# Substitutions in a nanobody against a DUF1330 protein

The target is a DUF1330 domain-containing protein from Bacteroidota. The site combines a helical surface, rich in alanines and flanked by glutamates, with the exposed edge of a nearby strand.

Target sequence: MVTITQFVYVKPGKEEIFQQFESLVLPLIPQYNGKLLLRLRTGPEQLIEGDLEAPYEVHLVSFESEADLAAYMADQTREQNLYLKEESILKVMTVRQP

Starting nanobody: QVQLVESGGGLVQAGGSLRLSCAASGSFSSILGMGWYRQAPGKQREVVATSYKNGGTNYADSVKGRFTISRDNDKNTVDLQMNNLKPEDTADYYCRAYLWNRYDILEEYWGQGTQVTVSS

Folding the sequences together gives this model.
């Protein structure tokens, strides 16, 4: 099993495009033996301390294997909609749990 | 730092073959997956073939039976054997890798691309 935390940073003014991308790709997760365990909205008001900027969303996701995660990342529907990610997302920091 | 270096592109007649190679070098913990993408002029970039950590592979419908992706985990390379090439396979081909760095953070890298031209 692999568990990841994603810190998602969205371009100002592109939040609707980001949500469009998420609505297309998050439902794919179960097809790859994955589970979206937590999806949080955050912002600057939630940042108490630290050197990193507050993300727009934090996701906790598990997959049964790294192969399942890799297959999700390479899903053809996801790949066909990457232009939405590129237009809306500044960066995603993805950290795997030891 | 990680670099992806592609090689093997060129000009070939329809029905011919080419073998693309991509080598990953630099500092990383492990490779989650590697694959080949292509982009023809005026078209969106599309996935051609992917190779996963456990040996699994995936292919675009347009290349199934003609292209074979393979990995060498000792050399951190991924190759794309392209047989029975068609003019519609003409494109810039890009290597992409997802890998875990020493801090367990996922990184994505793209190669600079190698051009494949298939003449009729």

All structures and outcomes here are computed, and none has been tested by experiment. Numbering is sequential along each chain, with no antibody scheme. Both chains have an Arg96.

In the starting model, the binder's Leu32 (CDR1) and Tyr52 (CDR2) cover the helix around target Ala70, while framework residues reach target Gln76 and Glu79. CDR3 lies across the helix and forms backbone hydrogen bonds with the target strand at Thr94 and Arg96. Each mutant is compared with the parent, meaning the best design up to that point.

## p.Arg96Gln + p.Trp100Arg + p.Asp104Ile

With these CDR3 substitutions, predicted binding deteriorates sharply versus the parent, and the mutant cannot be placed reliably. In the parent, binder Arg96 pairs with target Glu79, Trp100 hydrogen-bonds to target Glu66 and covers Leu69, and Asp104 pairs with target Arg96. Removing both salt bridges while bringing a positive charge near the target's arginine is plausibly too disruptive.

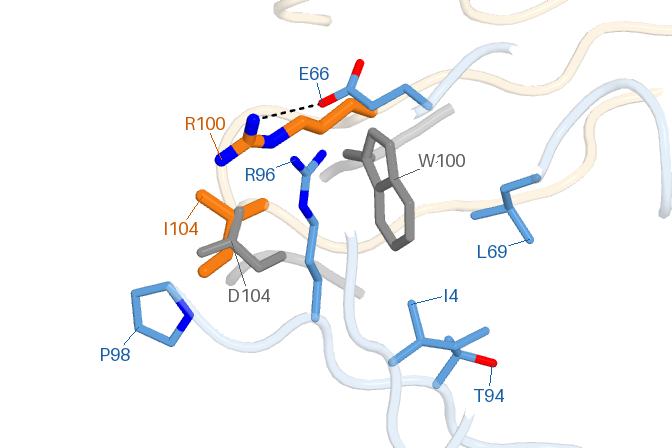
Binder p.Trp100Arg and p.Asp104Ile near target Glu66, Leu69 and Arg96, with old side chains gray, new ones orange and target residues blue. Here and below, any dashes link polar atoms that lie close in one sampled model; the text counts only contacts that most of the models share.

## p.Tyr52Phe + p.Arg96Gln + p.Trp100Phe

This combination is a predicted loss for binding. Phe52 still covers target Ala70 and Ala71. Phe100 stays against target Leu69 and Arg96 but has no ring nitrogen to hydrogen-bond with Glu66. Gln96 gives up the salt bridge to target Glu79, and binder Ile105 leaves target Met93. The cost cannot be assigned to any one substitution.

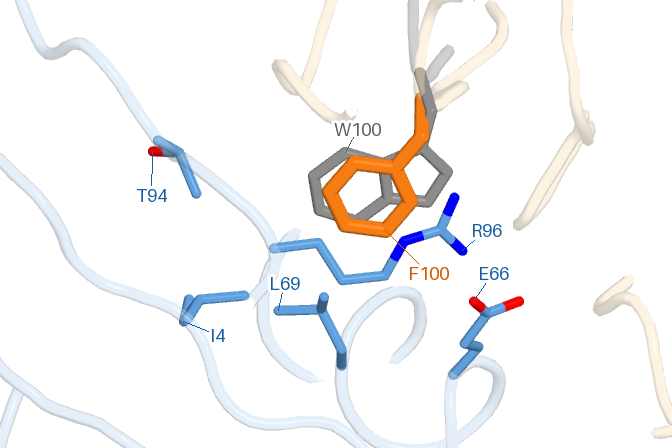
Binder p.Trp100Phe beside target Ile4, Glu66, Leu69 and Arg96.

## p.Ser30Arg + p.Asn54Asp + p.Tyr98Ser

Here is the call for this mutant: predicted binding is up, and it becomes the parent. Shrinking Tyr98 in CDR3 removes its contact with target Met73, which binder Leu106 now meets, perhaps because the loop can settle differently. Framework Val47 reaches target Glu79 as binder Arg96 loses its salt bridge there. Asp54 only grazes target Ala67, and Arg30 sits near the like-charged target Arg96, so the contacts explain the gain poorly.

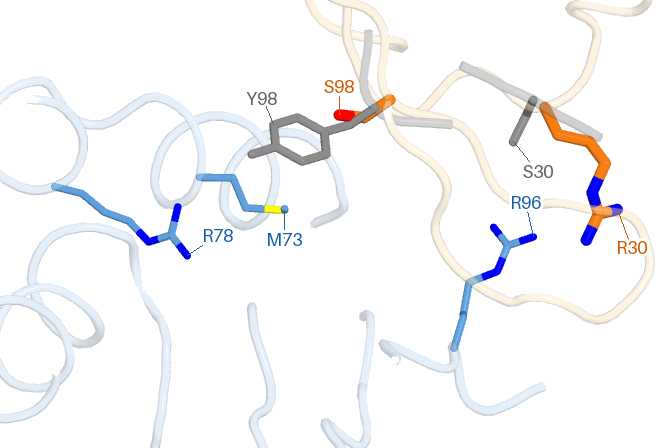
Binder p.Tyr98Ser and p.Ser30Arg with target Met73, Arg78 and Arg96.

## p.Trp100Gln + p.Tyr103Trp + p.Ile105Leu

This variant is dropped: it is predicted to bind far worse and has no dependable docked position. The parent's Trp100 spreads over target Leu69, Thr94 and Arg96, Tyr103 skims Val95, and Ile105 rests on Met93. Losing the broad ring at 100 seems the likeliest cause, since glutamine offers little nonpolar surface.

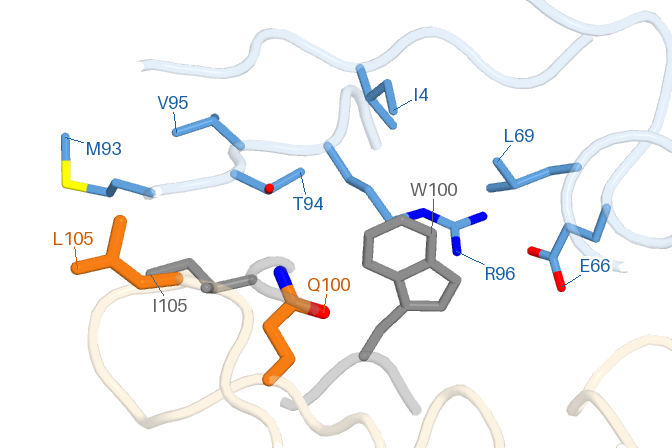
Binder p.Trp100Gln and p.Ile105Leu near target Leu69, Met93, Thr94 and Arg96.

## p.Tyr103Arg + p.Asp104Gly

With this CDR3 pair, modelled binding holds steady and the parent stays. Arg103 loses tyrosine's faint contact with target Val95. Gly104 keeps the backbone hydrogen bond to target Arg96 but forfeits the salt bridge and side-chain packing. Binder Arg30 now pairs with target Glu66 and Glu108 meets Met73, so gains and losses may be cancelling.

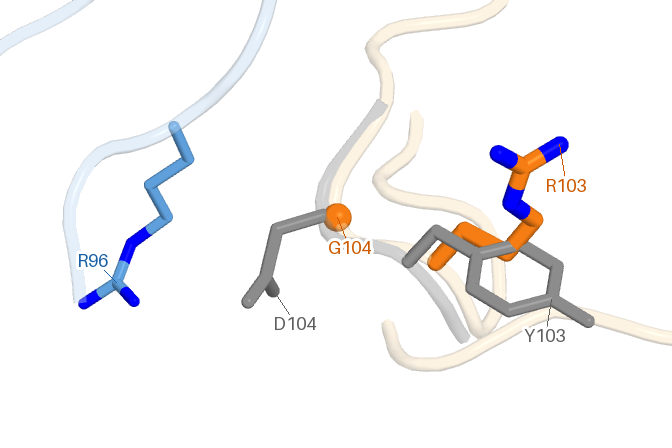
Binder p.Asp104Gly and p.Tyr103Arg beside target Arg96.

## p.Lys53Gly + p.Ile105Asp + p.Leu106Thr

This set is a large predicted loss for binding, leaving no credible complex. Gly53 cannot make lysine's salt bridge to target Glu66. In CDR3, Ile105 and Leu106 had supplied nonpolar cover for target Met93, Met73 and Thr94. An aspartate and a short, polar threonine probably suit those surfaces badly.

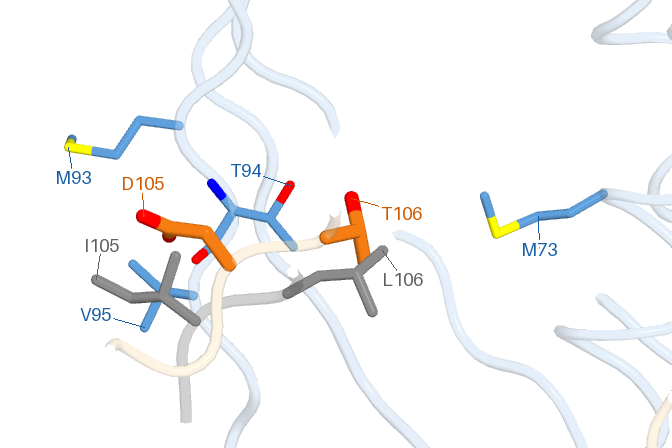
Binder p.Ile105Asp and p.Leu106Thr with target Met73, Met93, Thr94 and Val95.

## p.Ser29Gly

For p.Ser29Gly, predicted binding is flat, and the substitution is not kept. Neither residue at this CDR1 position makes lasting contact with the target. Binder Trp100 picks up target Ile4 and Glu108 picks up Met73, with no evident benefit.

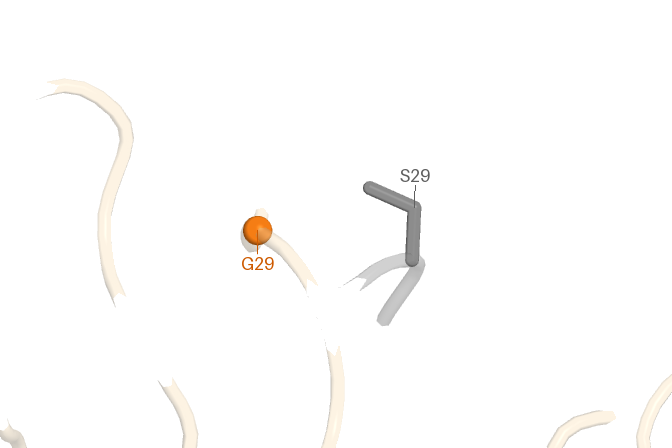
Binder p.Ser29Gly, with the old binder overlaid on the new pose and no target residue near enough to draw.

## p.Arg30Ser + p.Lys53Ser + p.Tyr103Gly

This variant shows no predicted gain or loss, so the parent stands. Ser53 gives up the salt bridge to target Glu66, but Ser30 and Ser53 also remove positive charges near target Arg96. Gly103 adds a backbone hydrogen bond to that arginine, while binder Ile105 slips off target Met93. The Lys53 salt bridge appears dispensable, at least in this combination.

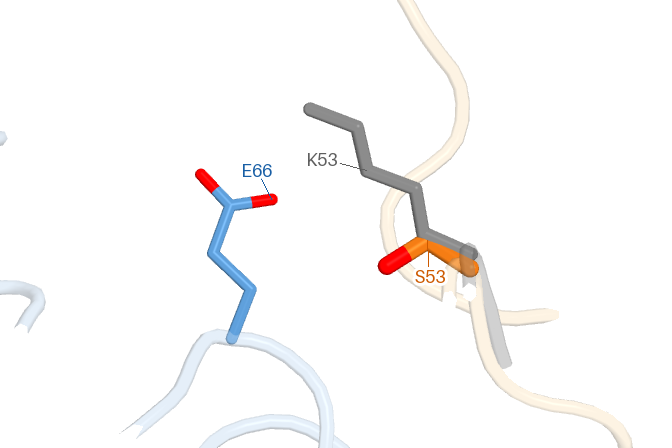
Binder p.Lys53Ser beside target Glu66.

## p.Tyr52Trp + p.Ile105His

With this pair, predicted binding deteriorates versus the parent. Trp52 keeps target Ala70 and Ala71 but trades Ala67 for Ala74. His105 lies against target Val95, whereas isoleucine met Met93. Binder Arg96 regains its salt bridge to target Glu79, yet this apparently does not offset the shifted ring or the more polar residue at 105.

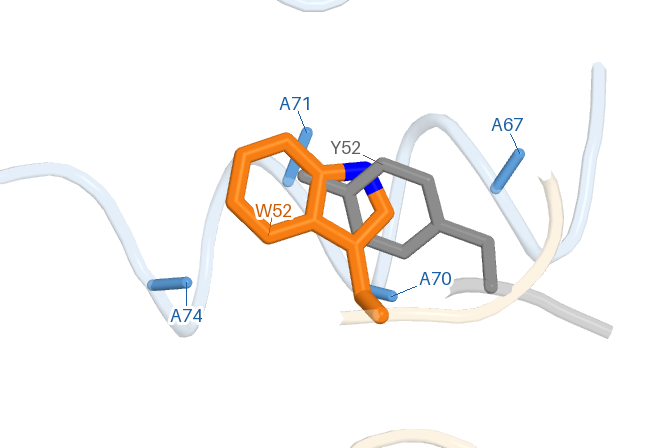
Binder p.Tyr52Trp over target Ala67, Ala70, Ala71 and Ala74.

## p.Tyr52Arg + p.Ile105Lys + p.Leu106Trp

This combination is a heavy predicted loss for binding, although many contacts survive. Lys105 still meets target Met93, and Trp106 keeps Met73 and the backbone bond to Thr94. However, Arg52 loses target Ala67, binder Leu32 lifts off Leu69 and Ala70, and Lys53 parts from Glu66. Charged side chains on nonpolar patches, or the bulkier tryptophan, may loosen the hold on the helix.

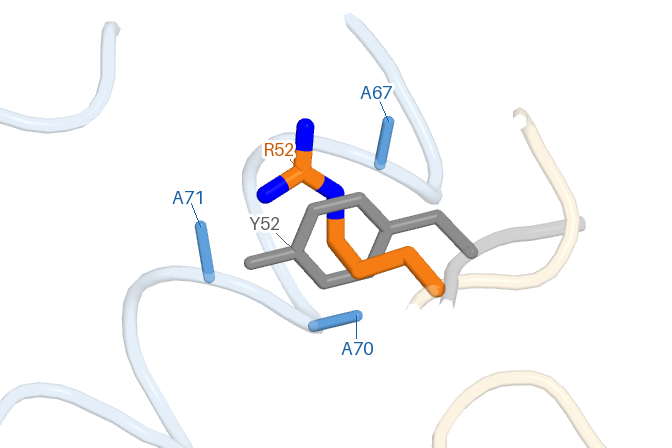
Binder p.Tyr52Arg over target Ala67, Ala70 and Ala71.

## p.Tyr103Arg

The call for p.Tyr103Arg alone is that predicted binding is up, making this the new parent. Tyrosine only brushed target Val95 and arginine has no steady partner, so contacts do not explain the gain. The earlier neutral mutant differs from this one only by p.Asp104Gly, which suggests that losing the aspartate cancelled the benefit.

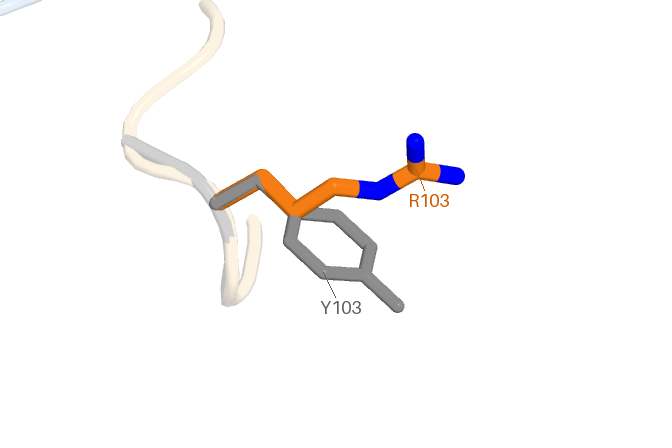
Binder p.Tyr103Arg, with no target residue near enough to draw.

## p.Ser29Gly + p.Asp104Gly

This variant is set aside, as it is predicted to bind worse. Gly29 again stays clear of the target. Gly104 again retains its backbone bond to target Arg96 without the salt bridge or packing, and a new pairing of binder Arg30 with target Glu66 does not compensate. Since p.Ser29Gly was neutral earlier, the missing aspartate is the probable cause.

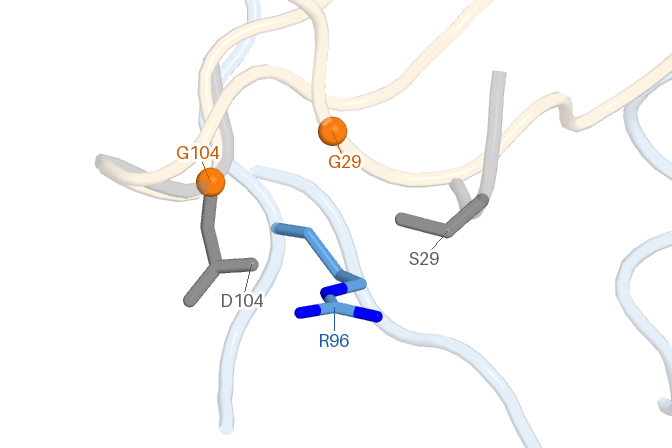
Binder p.Asp104Gly and p.Ser29Gly, shown with target Arg96.

## p.Leu32Ile + p.Trp100Phe

With this pair, predicted binding improves over the parent, and both substitutions carry forward. Ile32 keeps target Glu66, Leu69 and Ala70 while releasing Met73. Phe100 gives up the Glu66 hydrogen bond and the Thr94 contact, but meets target Ile4 alongside Leu69 and Arg96. Nonpolar fit may matter more here than the hydrogen bond, though neither substitution is tested alone. The earlier loss involving Phe100 may therefore reflect its companion substitutions.

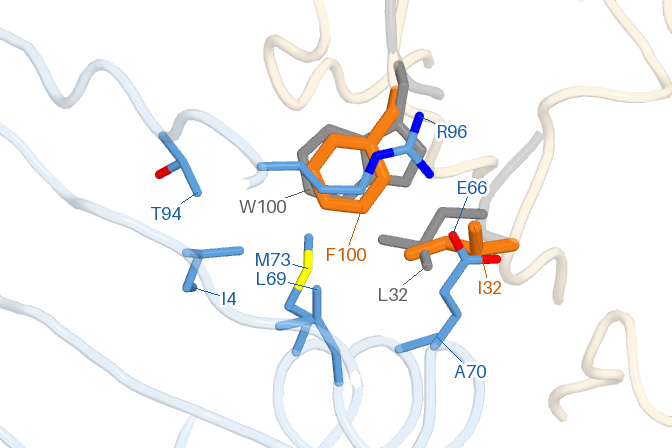
Binder p.Trp100Phe and p.Leu32Ile among target Ile4, Glu66, Leu69, Ala70 and Arg96.

## p.Phe100Asp + p.Leu106Phe

This CDR3 pair is a severe predicted loss for binding, with no trustworthy binding mode. Aspartate would put a charge against target Ile4 and Leu69, close to acidic Glu66, where the parent has an aromatic ring. Phe106 may also crowd the space that leucine fills by target Met73 and Thr94.

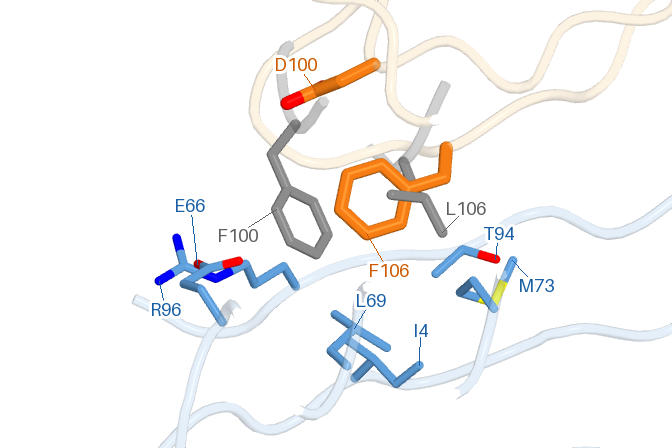
Binder p.Leu106Phe and p.Phe100Asp near target Ile4, Leu69, Met73 and Thr94.

## p.Ile32Arg + p.Phe100Asp + p.Leu106Tyr

For this mutant, predicted binding is far down, and its placement is uncertain. Ile32 and Phe100 both cover target Leu69 in the parent, and both become charged here, while Tyr106 adds a ring by target Met73. The result resembles the previous one, so it says little about Arg32 itself.

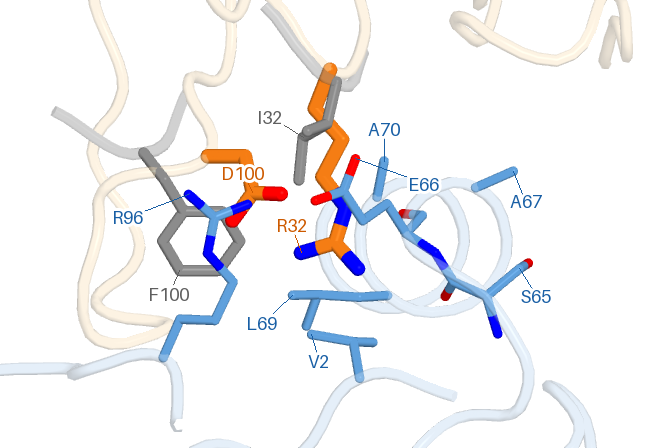
Binder p.Ile32Arg and p.Phe100Asp near target Glu66, Leu69, Ala70 and Arg96, with the mutant overlaid on the earlier pose.

## p.Ile32Leu + p.Arg96Leu + p.Glu108Asp

This variant is discarded, with far worse predicted binding and no settled pose. Leu32 was tolerated in earlier parents, which points toward the CDR3 changes. Binder Arg96 hydrogen-bonds to the backbone of target Met73 in the parent, something a leucine side chain cannot do. The shorter Asp108 may also fall short of Met73, which glutamate touches.

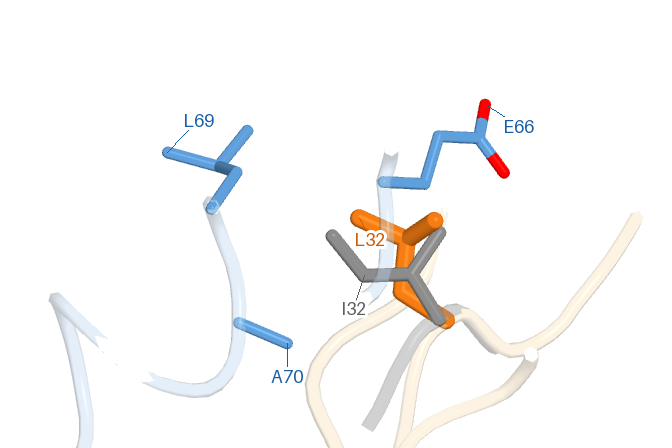
Binder p.Ile32Leu by target Glu66, Leu69 and Ala70, with the mutant overlaid on the earlier pose.

## p.Ile105Asn

With p.Ile105Asn, predicted binding deteriorates versus the parent. Isoleucine now only skims target Met93, Thr94 and Val95, and asparagine skims just the latter two. So small a contact change hardly explains the loss. A nonpolar, beta-branched residue may help keep CDR3 extended along the target strand.

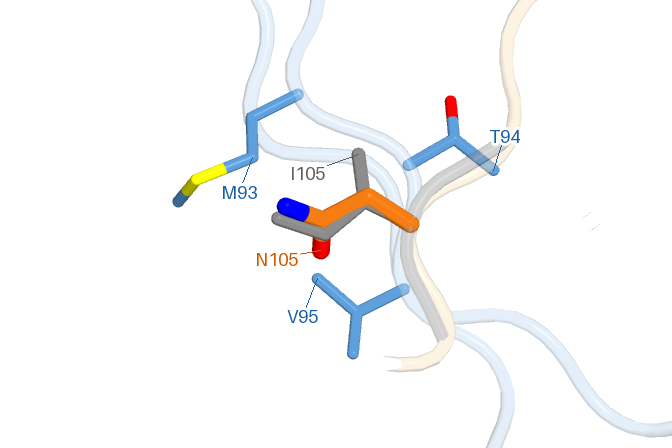
Binder p.Ile105Asn beside target Met93, Thr94 and Val95.

## p.Tyr52Phe + p.Phe100Tyr

Moving a hydroxyl from position 52 to position 100 is a large predicted loss for binding. Phe52 keeps tyrosine's contacts with target Ala67, Ala70 and Ala71. Tyr100 retains target Arg96 but loses Ile4 and Leu69, suggesting that its hydroxyl fits that nonpolar spot poorly. Phe52 also appeared in an earlier losing mutant, however, and may share the cost.

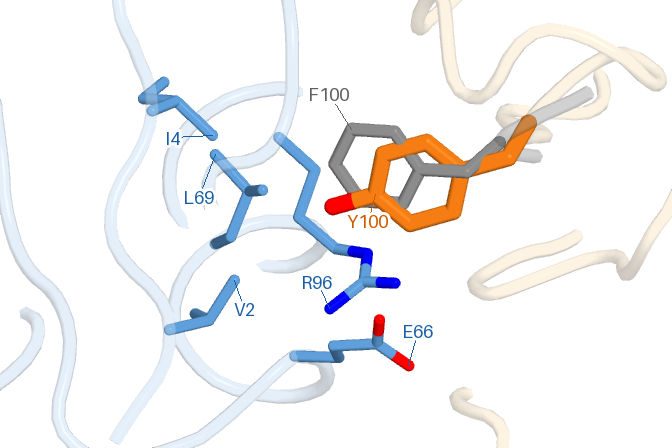
Binder p.Phe100Tyr near target Ile4, Glu66, Leu69 and Arg96.

## p.Asp54Tyr + p.Arg96Ile

The call for this pair is that predicted binding is steeply down, with no reliable complex, so the parent stays. Tyr54 adds bulk where aspartate rests against target Ala67. Ile96 cannot supply arginine's hydrogen bond to the target Met73 backbone. Every mutant replacing binder Arg96 fares worse, though each carries other substitutions.

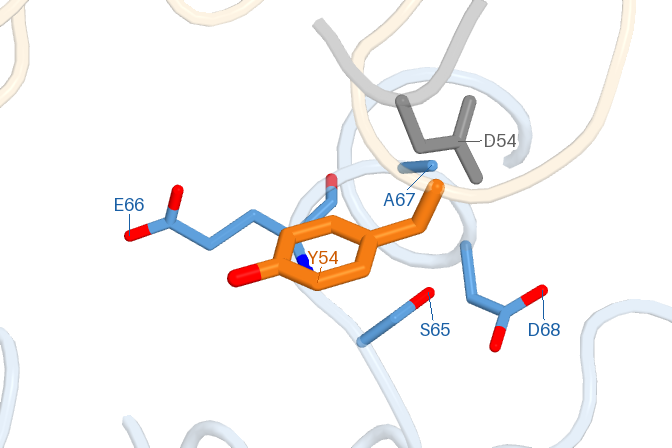
Binder p.Asp54Tyr near target Glu66, Ala67 and Asp68, with the mutant overlaid on the earlier pose.

## The resulting design and what the target favors

The best design carries p.Ser30Arg + p.Leu32Ile + p.Asn54Asp + p.Tyr98Ser + p.Trp100Phe + p.Tyr103Arg. It is predicted to bind far better than the start, and its interface is modelled with confidence.

Final sequence: QVQLVESGGGLVQAGGSLRLSCAASGSFSRIIGMGWYRQAPGKQREVVATSYKDGGTNYADSVKGRFTISRDNDKNTVDLQMNNLKPEDTADYYCRASLFNRRDILEEYWGQGTQVTVSS

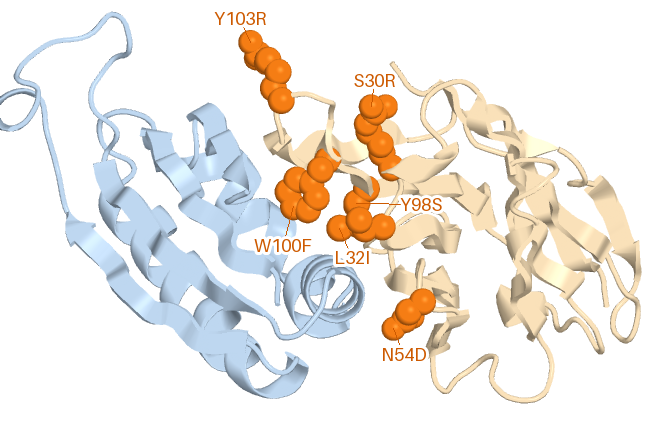
The whole final complex, with the target pale blue, the binder pale orange and side chains that differ from the start as orange spheres.

The predictions favor nonpolar cover for the target's helix and neighboring Ile4. Binder Ile32 sits on target Leu69 and Ala70, Tyr52 spans Ala67, Ala70 and Ala71, and Phe100 lies against Ile4, Leu69 and Arg96. Along the target strand, they favor backbone pairing through binder positions 104 and 106, with aspartate at 104 to meet target Arg96, isoleucine at 105, and leucine at 106 against Met73 and Thr94.

Polar contacts complete the site. Binder Arg96 hydrogen-bonds to the target Met73 backbone, while framework Gln44, Arg45 and Val47 engage target Gln80, Glu79 and Gln76, respectively. Arginine at binder position 103 is favored over tyrosine despite having no steady contact, and a salt bridge to target Glu66 appears optional.

The clearest substitutions to avoid are p.Asp104Gly and p.Ile105Asn. On evidence from combined substitutions only, the predictions also disfavor charged or polar replacements for Phe100, larger rings at 106, and replacing binder Tyr52 or Arg96.